Tuning a nanobody against a cyanobacterial protein

The target is a protein from Cyanophyceae annotated as an isopropylmalate/homocitrate/citramalate synthase, or possibly one domain of it. The site is a largely helical surface that mixes hydrophobic, polar and charged side chains, with loops alongside.

Target sequence: MTSKDEFFNPRASYHGEPTLGNIIFNANLQEFANRVSLICALETGGQLSAQEAYREIRGLWKKLKESKENLLDSPPTPES

Starting nanobody: QVQLVESGGGLVQAGGSLRLSCAASGATISSYSTTWFRQAPGKEREFVAAVMWLGGTTTYLPSVKGRFTISRDNAKNTVYLQMSSLKPEDTAVYYCGGSRGFIIGIEKDVDYWGQGTQVTVSS

The predicted pose of the binder on its target:
Amino acid sequence: MTSKDEFFNPRASYHGEPTLGNIIFNANLQEFANRVSLICALETGGQLSAQEAYREIRGLWKKLKESKENLLDSPPTPES
Amino acid sequence: QVQLVESGGGLVQAGGSLRLSCAASGATISSYSTTWFRQAPGKEREFVAAVMWLGGTTTYLPSVKGRFTISRDNAKNTVYLQMSSLKPEDTAVYYCGGSRGFIIGIEKDVDYWGQGTQVTVSS
């Protein structure tokens, strides 16, 4: 089970409920986490102010909320 | 101006393979999440596969997982959809879409669309 990649990058493997909405939302959630980490690195390095970093994360959160509404609250139909 | 051009579609027998390409110009594909959608006649456009911008996470429609592989080639500025073990149910127009946002799987968040490429799988 535990490869080095899986241990240090556990977000790459989705193991939850395999509905289409959950699968897609998980990808958006992983990308959200990656973008927050980037924003943190930029703020730490002085390329964003603390207020700019907060505004960027707030914007990402609003996008994630929209994703939740479209994928979890009104899930896509997996039928072809 | 970002332009996406799909290619590689065609007529193929069931069980066959095709590789679709989504070539980008005007921007680097590593700056966008790229999603493949498909639309069969009389049906709504549906999500097929995506590769995320920052982490490179790939996600697939369950009915195609294990048969389709999405990948990106930054040197050629192109995203590929390798389709294997094709079934008549895979017959559709395939579209690639690019999103500056991180949300995938939702048509309204796609910033750039290609024109589509027809895939027809005969039994």

All structures and binding effects described here are computed, not measured. Numbering runs sequentially along each chain, with no antibody scheme. The nanobody begins with its CDR2 and CDR3 loops against the site, along with framework residues Phe47, Leu61 and Pro62. Every swap is made in the nanobody, and each mutant is compared with the template, the best design so far.

1. Problem: If L54Y, G101T and F102L were made, would predicted binding suffer? Solution: Yes, it would, and the template stays. In the template, CDR3's Phe102 lies among target Glu31, Phe32, Arg35, Leu60, Lys63 and Leu64, Gly101 grazes target Arg35, and CDR2's Leu54 touches that same arginine. The mutant cannot be placed reliably, so losing the ring is only one possible cause.

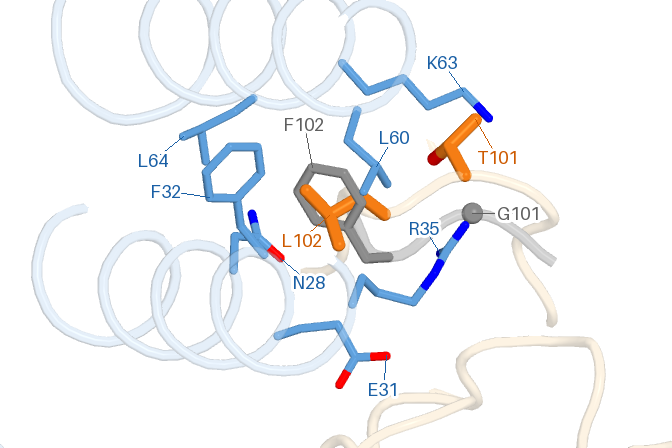
F102L and G101T near target Phe32, Arg35 and Leu60, with old side chains gray, new ones orange and target residues blue. Only one of the repeated predictions is pictured each time, with dashes for its possible hydrogen bonds; the description keeps to bonds found in a majority of the models.

2. Problem: Is the T59I, I104T mutant predicted to bind more strongly than the template? Solution: No, more weakly, so it is dropped. CDR2 position 59 shifts from target Ile23 to Ala27. In CDR3, the backbone hydrogen bond to target Asn28 passes from position 104 to Ile103, which leaves target Lys63 and Ser67. The loop appears to slip out of register.

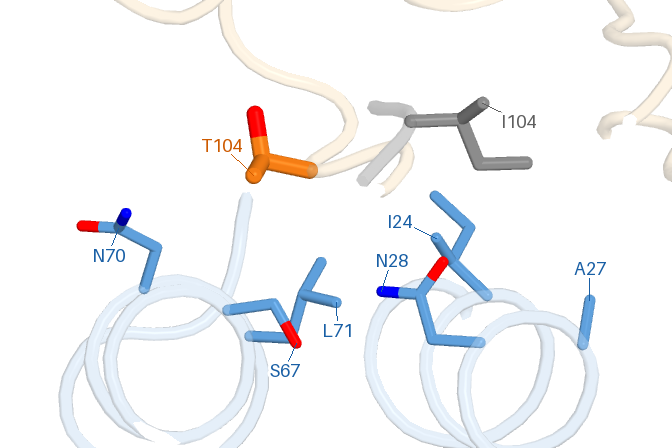
I104T with target Ile24, Asn28 and Ser67.

3. Problem: Is predicted binding impaired by M52Q and F102Y? Solution: Not at all; it is enhanced, and this mutant becomes the template. CDR2's Gln52 keeps methionine's contacts with target Ala27 and Glu31 and adds a hydrogen bond to target Asn28. Tyr102 occupies the same pocket as phenylalanine but also hydrogen-bonds to the backbone of target Leu60 and Leu64. Both swaps add a polar group with little change in shape, and either may explain the gain.

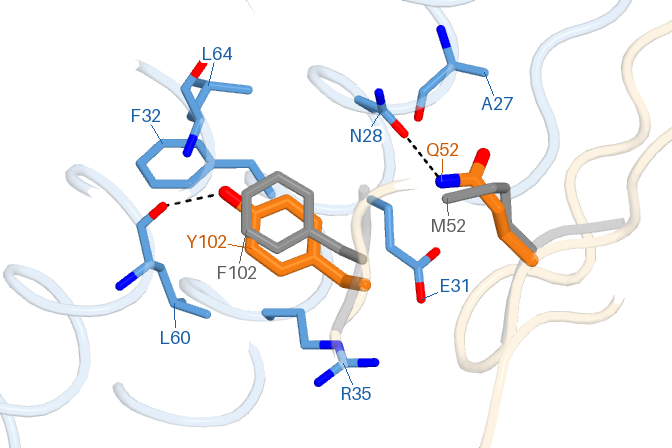
F102Y and M52Q with target Asn28, Glu31, Leu60 and Leu64.

4. Problem: If Y102A, G105L and I106F were made in CDR3, would predicted binding suffer? Solution: Yes, severely, and the template is kept. No dependable complex emerges. Alanine can neither fill the tyrosine's pocket nor supply its hydroxyl, while the other swaps add bulk where Gly105 skims target Ile24 and Ile106 meets target Asn70.

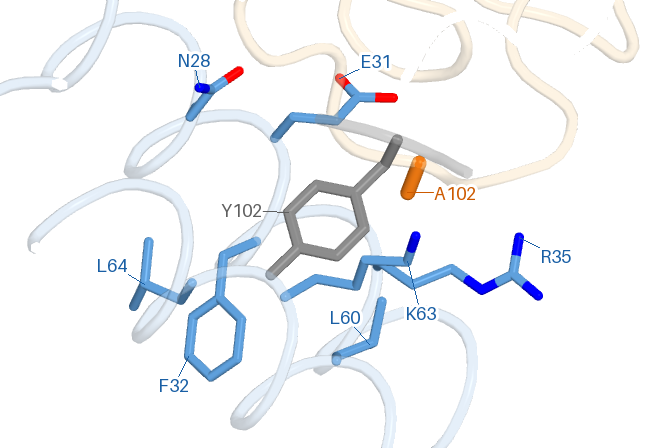
Y102A with target Phe32, Arg35, Leu60 and Leu64.

5. Problem: Is the Q52M, L54M, T59Y mutant a stronger predicted binder? Solution: No, a far weaker one, and it is discarded. Its position on the target is uncertain. Methionine lacks the amide with which Gln52 bonds to target Asn28, but the starting design also has Met52, so the other swaps probably contribute. Tyrosine may be too large where Thr59 meets target Ile23 and Ile24.

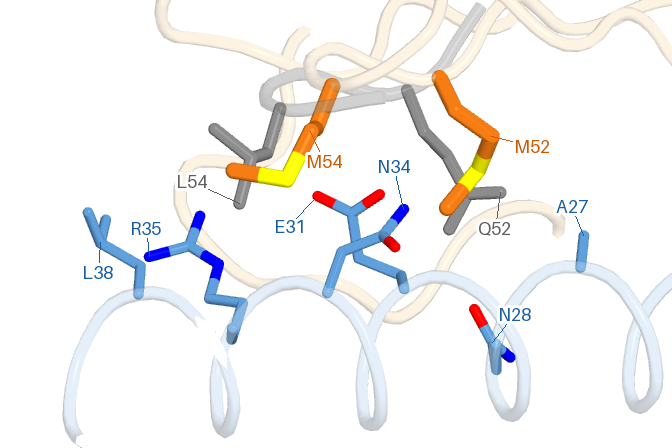
L54M and Q52M with target Asn28, Glu31 and Arg35.

6. Problem: Is predicted binding impaired by Y102W and I103N? Solution: Yes, it is, and neither swap is kept. Trp102 still fills the pocket but lacks tyrosine's hydrogen bonds to the target backbone. Asn103 bonds to the backbone of target Lys63, yet gives up isoleucine's contacts with target Asn28, Leu64 and Ser67. Either loss could matter.

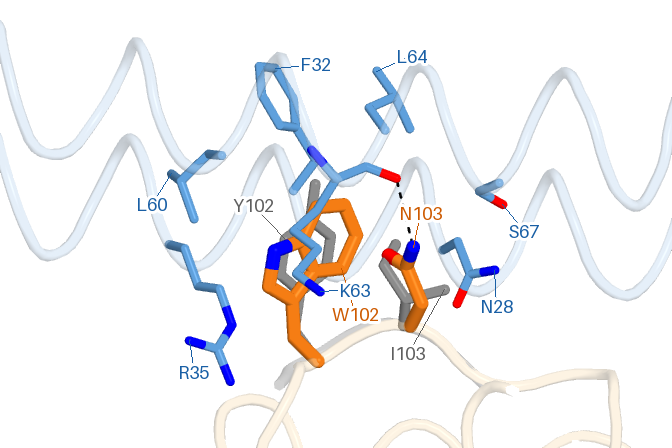
Y102W and I103N with target Phe32, Leu60, Lys63 and Leu64.

7. Problem: If G56H, I103Q and K108Y were made, would predicted binding suffer? Solution: No, it would hold steady, and the template remains. His56 only brushes target Asp5. Gln103 loses target Leu64 but hydrogen-bonds to target Lys63 and Ser67, and Tyr108 bonds to target Asn70. The binder's Asp109 forms a salt bridge with target Lys63 while nearing the like charge of target Glu66. Gains and costs may cancel.

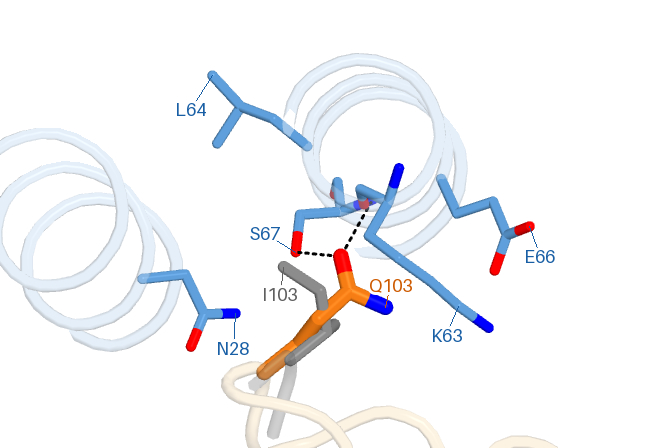
I103Q with target Asn28, Lys63, Leu64 and Ser67.

8. Problem: Is the G55F, I106L mutant predicted to bind more strongly? Solution: Yes, and it is the new template. CDR2's Phe55 lays a ring against target Glu31 and Asn34, although positions 54 and 55 lose their backbone hydrogen bonds to that glutamate. CDR3's Leu106 keeps touching target Asn70 and now reaches Leu71. Covering more surface at one or both places seems to outweigh the lost bonds.

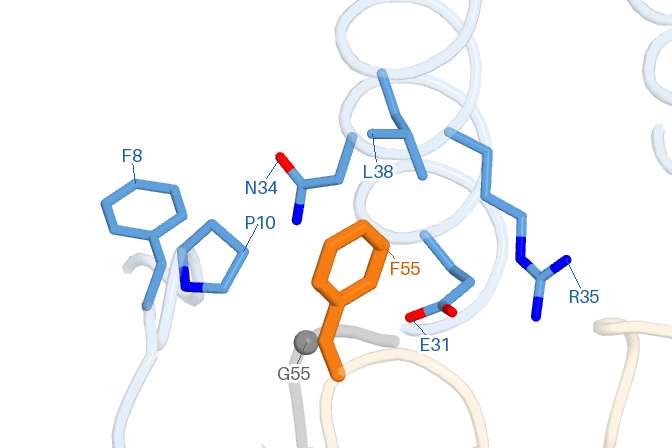
G55F with target Glu31, Asn34 and Leu38.

9. Problem: Is predicted binding impaired by I104L and G105H? Solution: Yes, badly, so the template stands. The mutant has no trustworthy placement. In the template, Ile104's backbone bonds to target Asn28 and Gly105 sits just beside target Ile24. Glycine allows backbone turns that other residues resist, so histidine may distort this stretch, though the leucine could also be responsible.

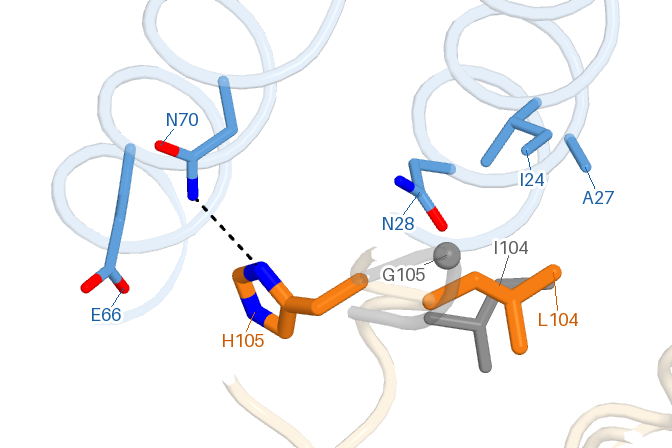
I104L and G105H with target Ile24, Ala27 and Asn28.

10. Problem: If F55T and Y102R were made, would predicted binding suffer? Solution: Yes, greatly, and both are dropped. Thr55 gains hydrogen bonds to target Glu31. Arg102, however, loses target Phe32 and the bonds to the target backbone, and brings its positive charge close to target Arg35. Repulsion in a poorly filled pocket is the likelier cause.

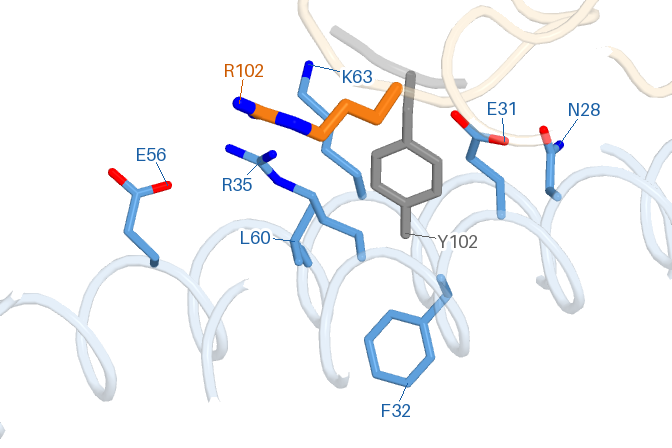
Y102R with target Phe32, Arg35 and Leu60.

11. Problem: Is the L106T, K108G mutant a stronger predicted binder? Solution: No, weaker, and the template is unchanged. The shorter Thr106 hardly reaches target Asn70 and Leu71. Gly108 has no side chain to repeat the hydrogen bond that Lys108 makes to target Asn70 in this template. Together the swaps appear to loosen this end of CDR3.

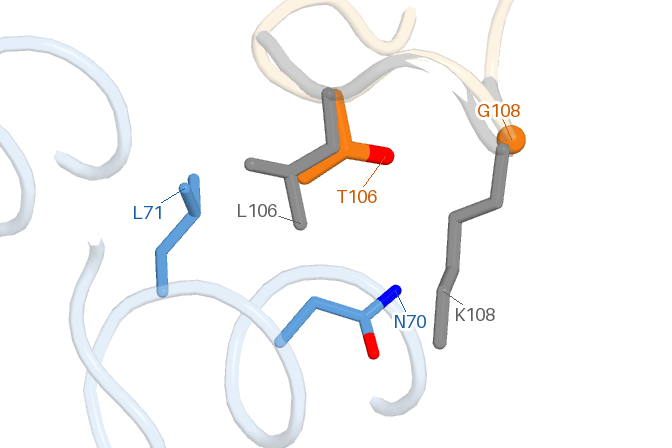
L106T and K108G with target Asn70 and Leu71.

12. Problem: Is predicted binding impaired by Y102I, I103M and G105I? Solution: Yes, heavily, and the mutant is set aside. No reliable complex is available to inspect. Isoleucine offers neither ring nor hydroxyl at 102, methionine reshapes the contact with target Lys63 and Ser67, and 105 loses its glycine. Keeping the loop hydrophobic is apparently not enough.

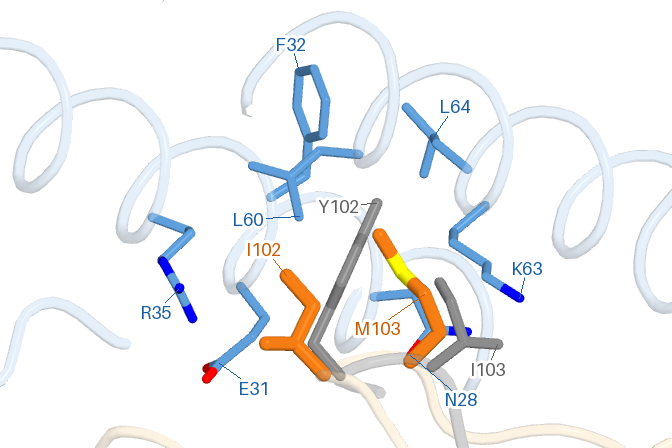
Y102I and I103M with target Phe32, Leu60 and Lys63.

13. Problem: If Q52L and L54V were made, would predicted binding suffer? Solution: Yes, sharply, so the template holds. Leu52 touches target Ala27 and Glu31 but cannot hydrogen-bond to target Asn28. The shorter Val54 only grazes target Arg35, and the binder's Phe55 leaves target Glu31. CDR2 seems to lose both a polar anchor and its close fit.

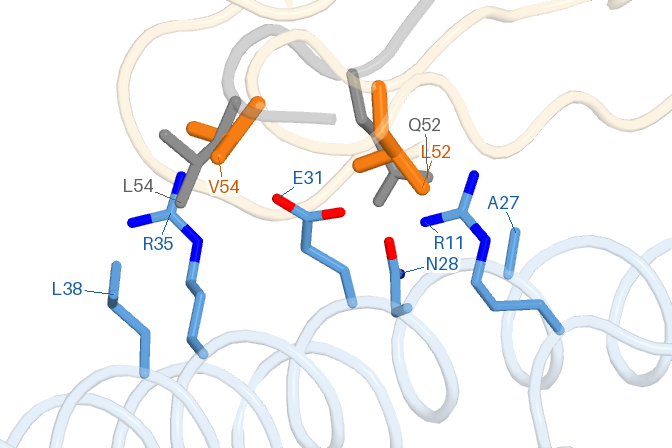
Q52L and L54V with target Asn28, Glu31 and Arg35.

14. Problem: Is the L54Q, G105Y, L106D mutant predicted to bind more strongly? Solution: No, far more weakly, and it is not kept. Its placement is unreliable. Polar groups replace the leucines that rest against target Arg35 and Leu71, and a large ring replaces Gly105. Any of these could disturb the fit.

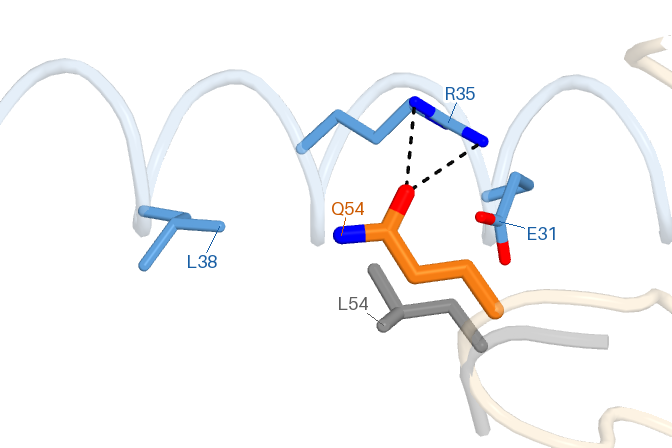
L54Q with target Glu31, Arg35 and Leu38.

15. Problem: Is predicted binding impaired by L54I and G105S? Solution: Yes, markedly, and the template stays. Ile54 still touches target Arg35, Ser105 makes no lasting contact, and the binder's Leu106 moves from target Asn70 to Pro76. These modest shifts do not explain so large a loss. Altered loop geometry is one possibility.

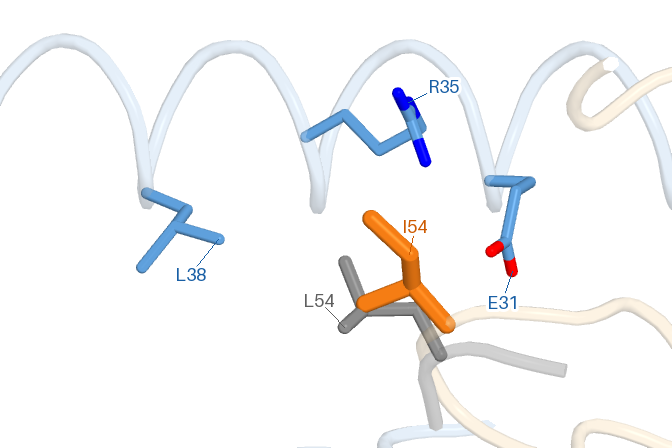
L54I with target Glu31, Arg35 and Leu38.

16. Problem: If S33T, W53S and T57S were made, would predicted binding suffer? Solution: No, it would improve, and all three enter the template. Trp53 only skims target Arg35, whereas Ser53 hydrogen-bonds to it through both backbone and side chain. Ser57 bonds to target Asn9, and CDR1's Thr33 stays off the interface. The small serines may let CDR2 settle against polar partners, even though Tyr102 loses its bond to target Leu64.

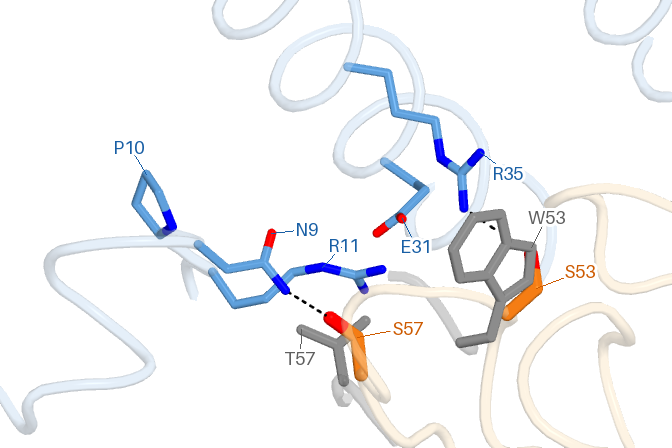
T57S and W53S with target Asn9, Arg11 and Arg35.

17. Problem: Is the Y32L, F55R mutant a stronger predicted binder? Solution: Yes, stronger, and it takes over as the template. Phe55 rests against target Asn9, Asn34 and Leu38. Arg55 keeps the Asn34 contact, bonds to the backbone of target Asn9 and forms a salt bridge with target Glu31. The binder's Thr58 also gains a backbone bond to target Arg11. Since CDR1 position 32 has no steady contact either way, the arginine is the likelier contributor.

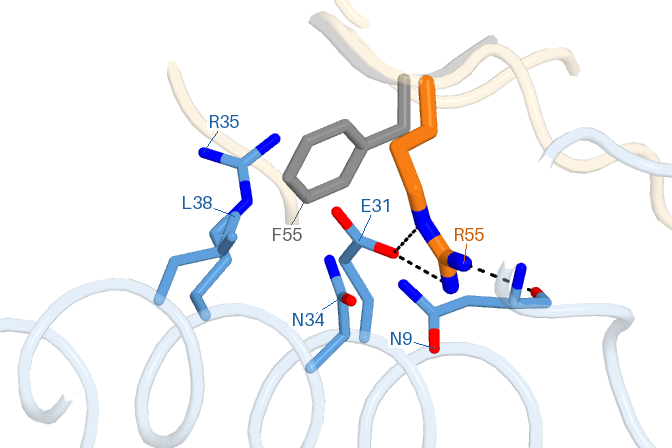
F55R with target Asn9, Glu31 and Asn34.

18. Problem: Is predicted binding impaired by T58G and L106I? Solution: Yes, severely, and neither is kept. Gly58 loses the backbone bond to target Arg11, and Ile106 trades target Leu71 and Pro76 for Asn70. The binder's Ser53 and Arg55 also lose their bonds to target Arg35 and Glu31, respectively. A flexible glycine may unsettle CDR2, but the two swaps cannot be separated.

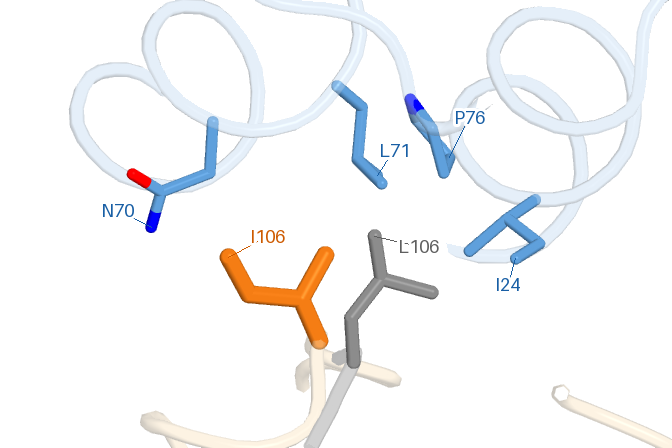
L106I with target Asn70, Leu71 and Pro76.

The best design is mutant 17, carrying Y32L, S33T, M52Q, W53S, G55R, T57S, F102Y and I106L. It is predicted to bind far better than the start, with a confidently modelled interface.

Final nanobody: QVQLVESGGGLVQAGGSLRLSCAASGATISSLTTTWFRQAPGKEREFVAAVQSLRGSTTYLPSVKGRFTISRDNAKNTVYLQMSSLKPEDTAVYYCGGSRGYIIGLEKDVDYWGQGTQVTVSS

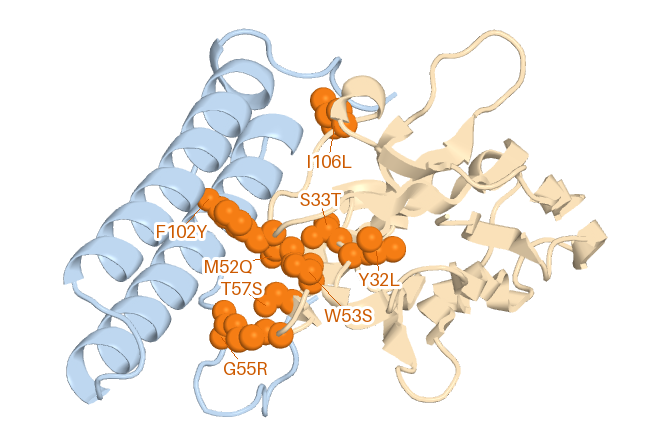
The final complex, with the target pale blue, the binder pale orange and side chains that differ from the start as orange spheres.

What does this target want? Because swaps always come in groups, the preference at any one position is an inference. In CDR3, the predictions favor tyrosine at 102, with its ring among target Glu31, Phe32, Arg35 and Leu60 and a hydrogen bond to the Leu60 backbone. They favor Ile104 holding target Asn28 through its backbone, glycine at 105, and Leu106 reaching target Leu71. Ile103 covers target Lys63, Leu64 and Ser67, though glutamine appears tolerable there, and Lys108 and Asp109 bond to target Asn70.

In CDR2, the predictions favor polar side chains with specific partners: Gln52 for target Asn28, a small Ser53 for target Arg35, and Arg55 for target Glu31. Leu54 stays against target Arg35, while Thr58 and Thr59 bond to target Arg11. Framework Phe47, Leu61 and Pro62, never varied, cover the hydrophobic patch of target Leu20, Ile23 and Ile24.

The predictions disfavor small, aliphatic or positively charged residues at 102, nonpolar replacements for Gln52, and short or charged ones for Leu106. Every mutant that replaces Leu54 or Gly105 is predicted to bind less well, even when the swaps look conservative.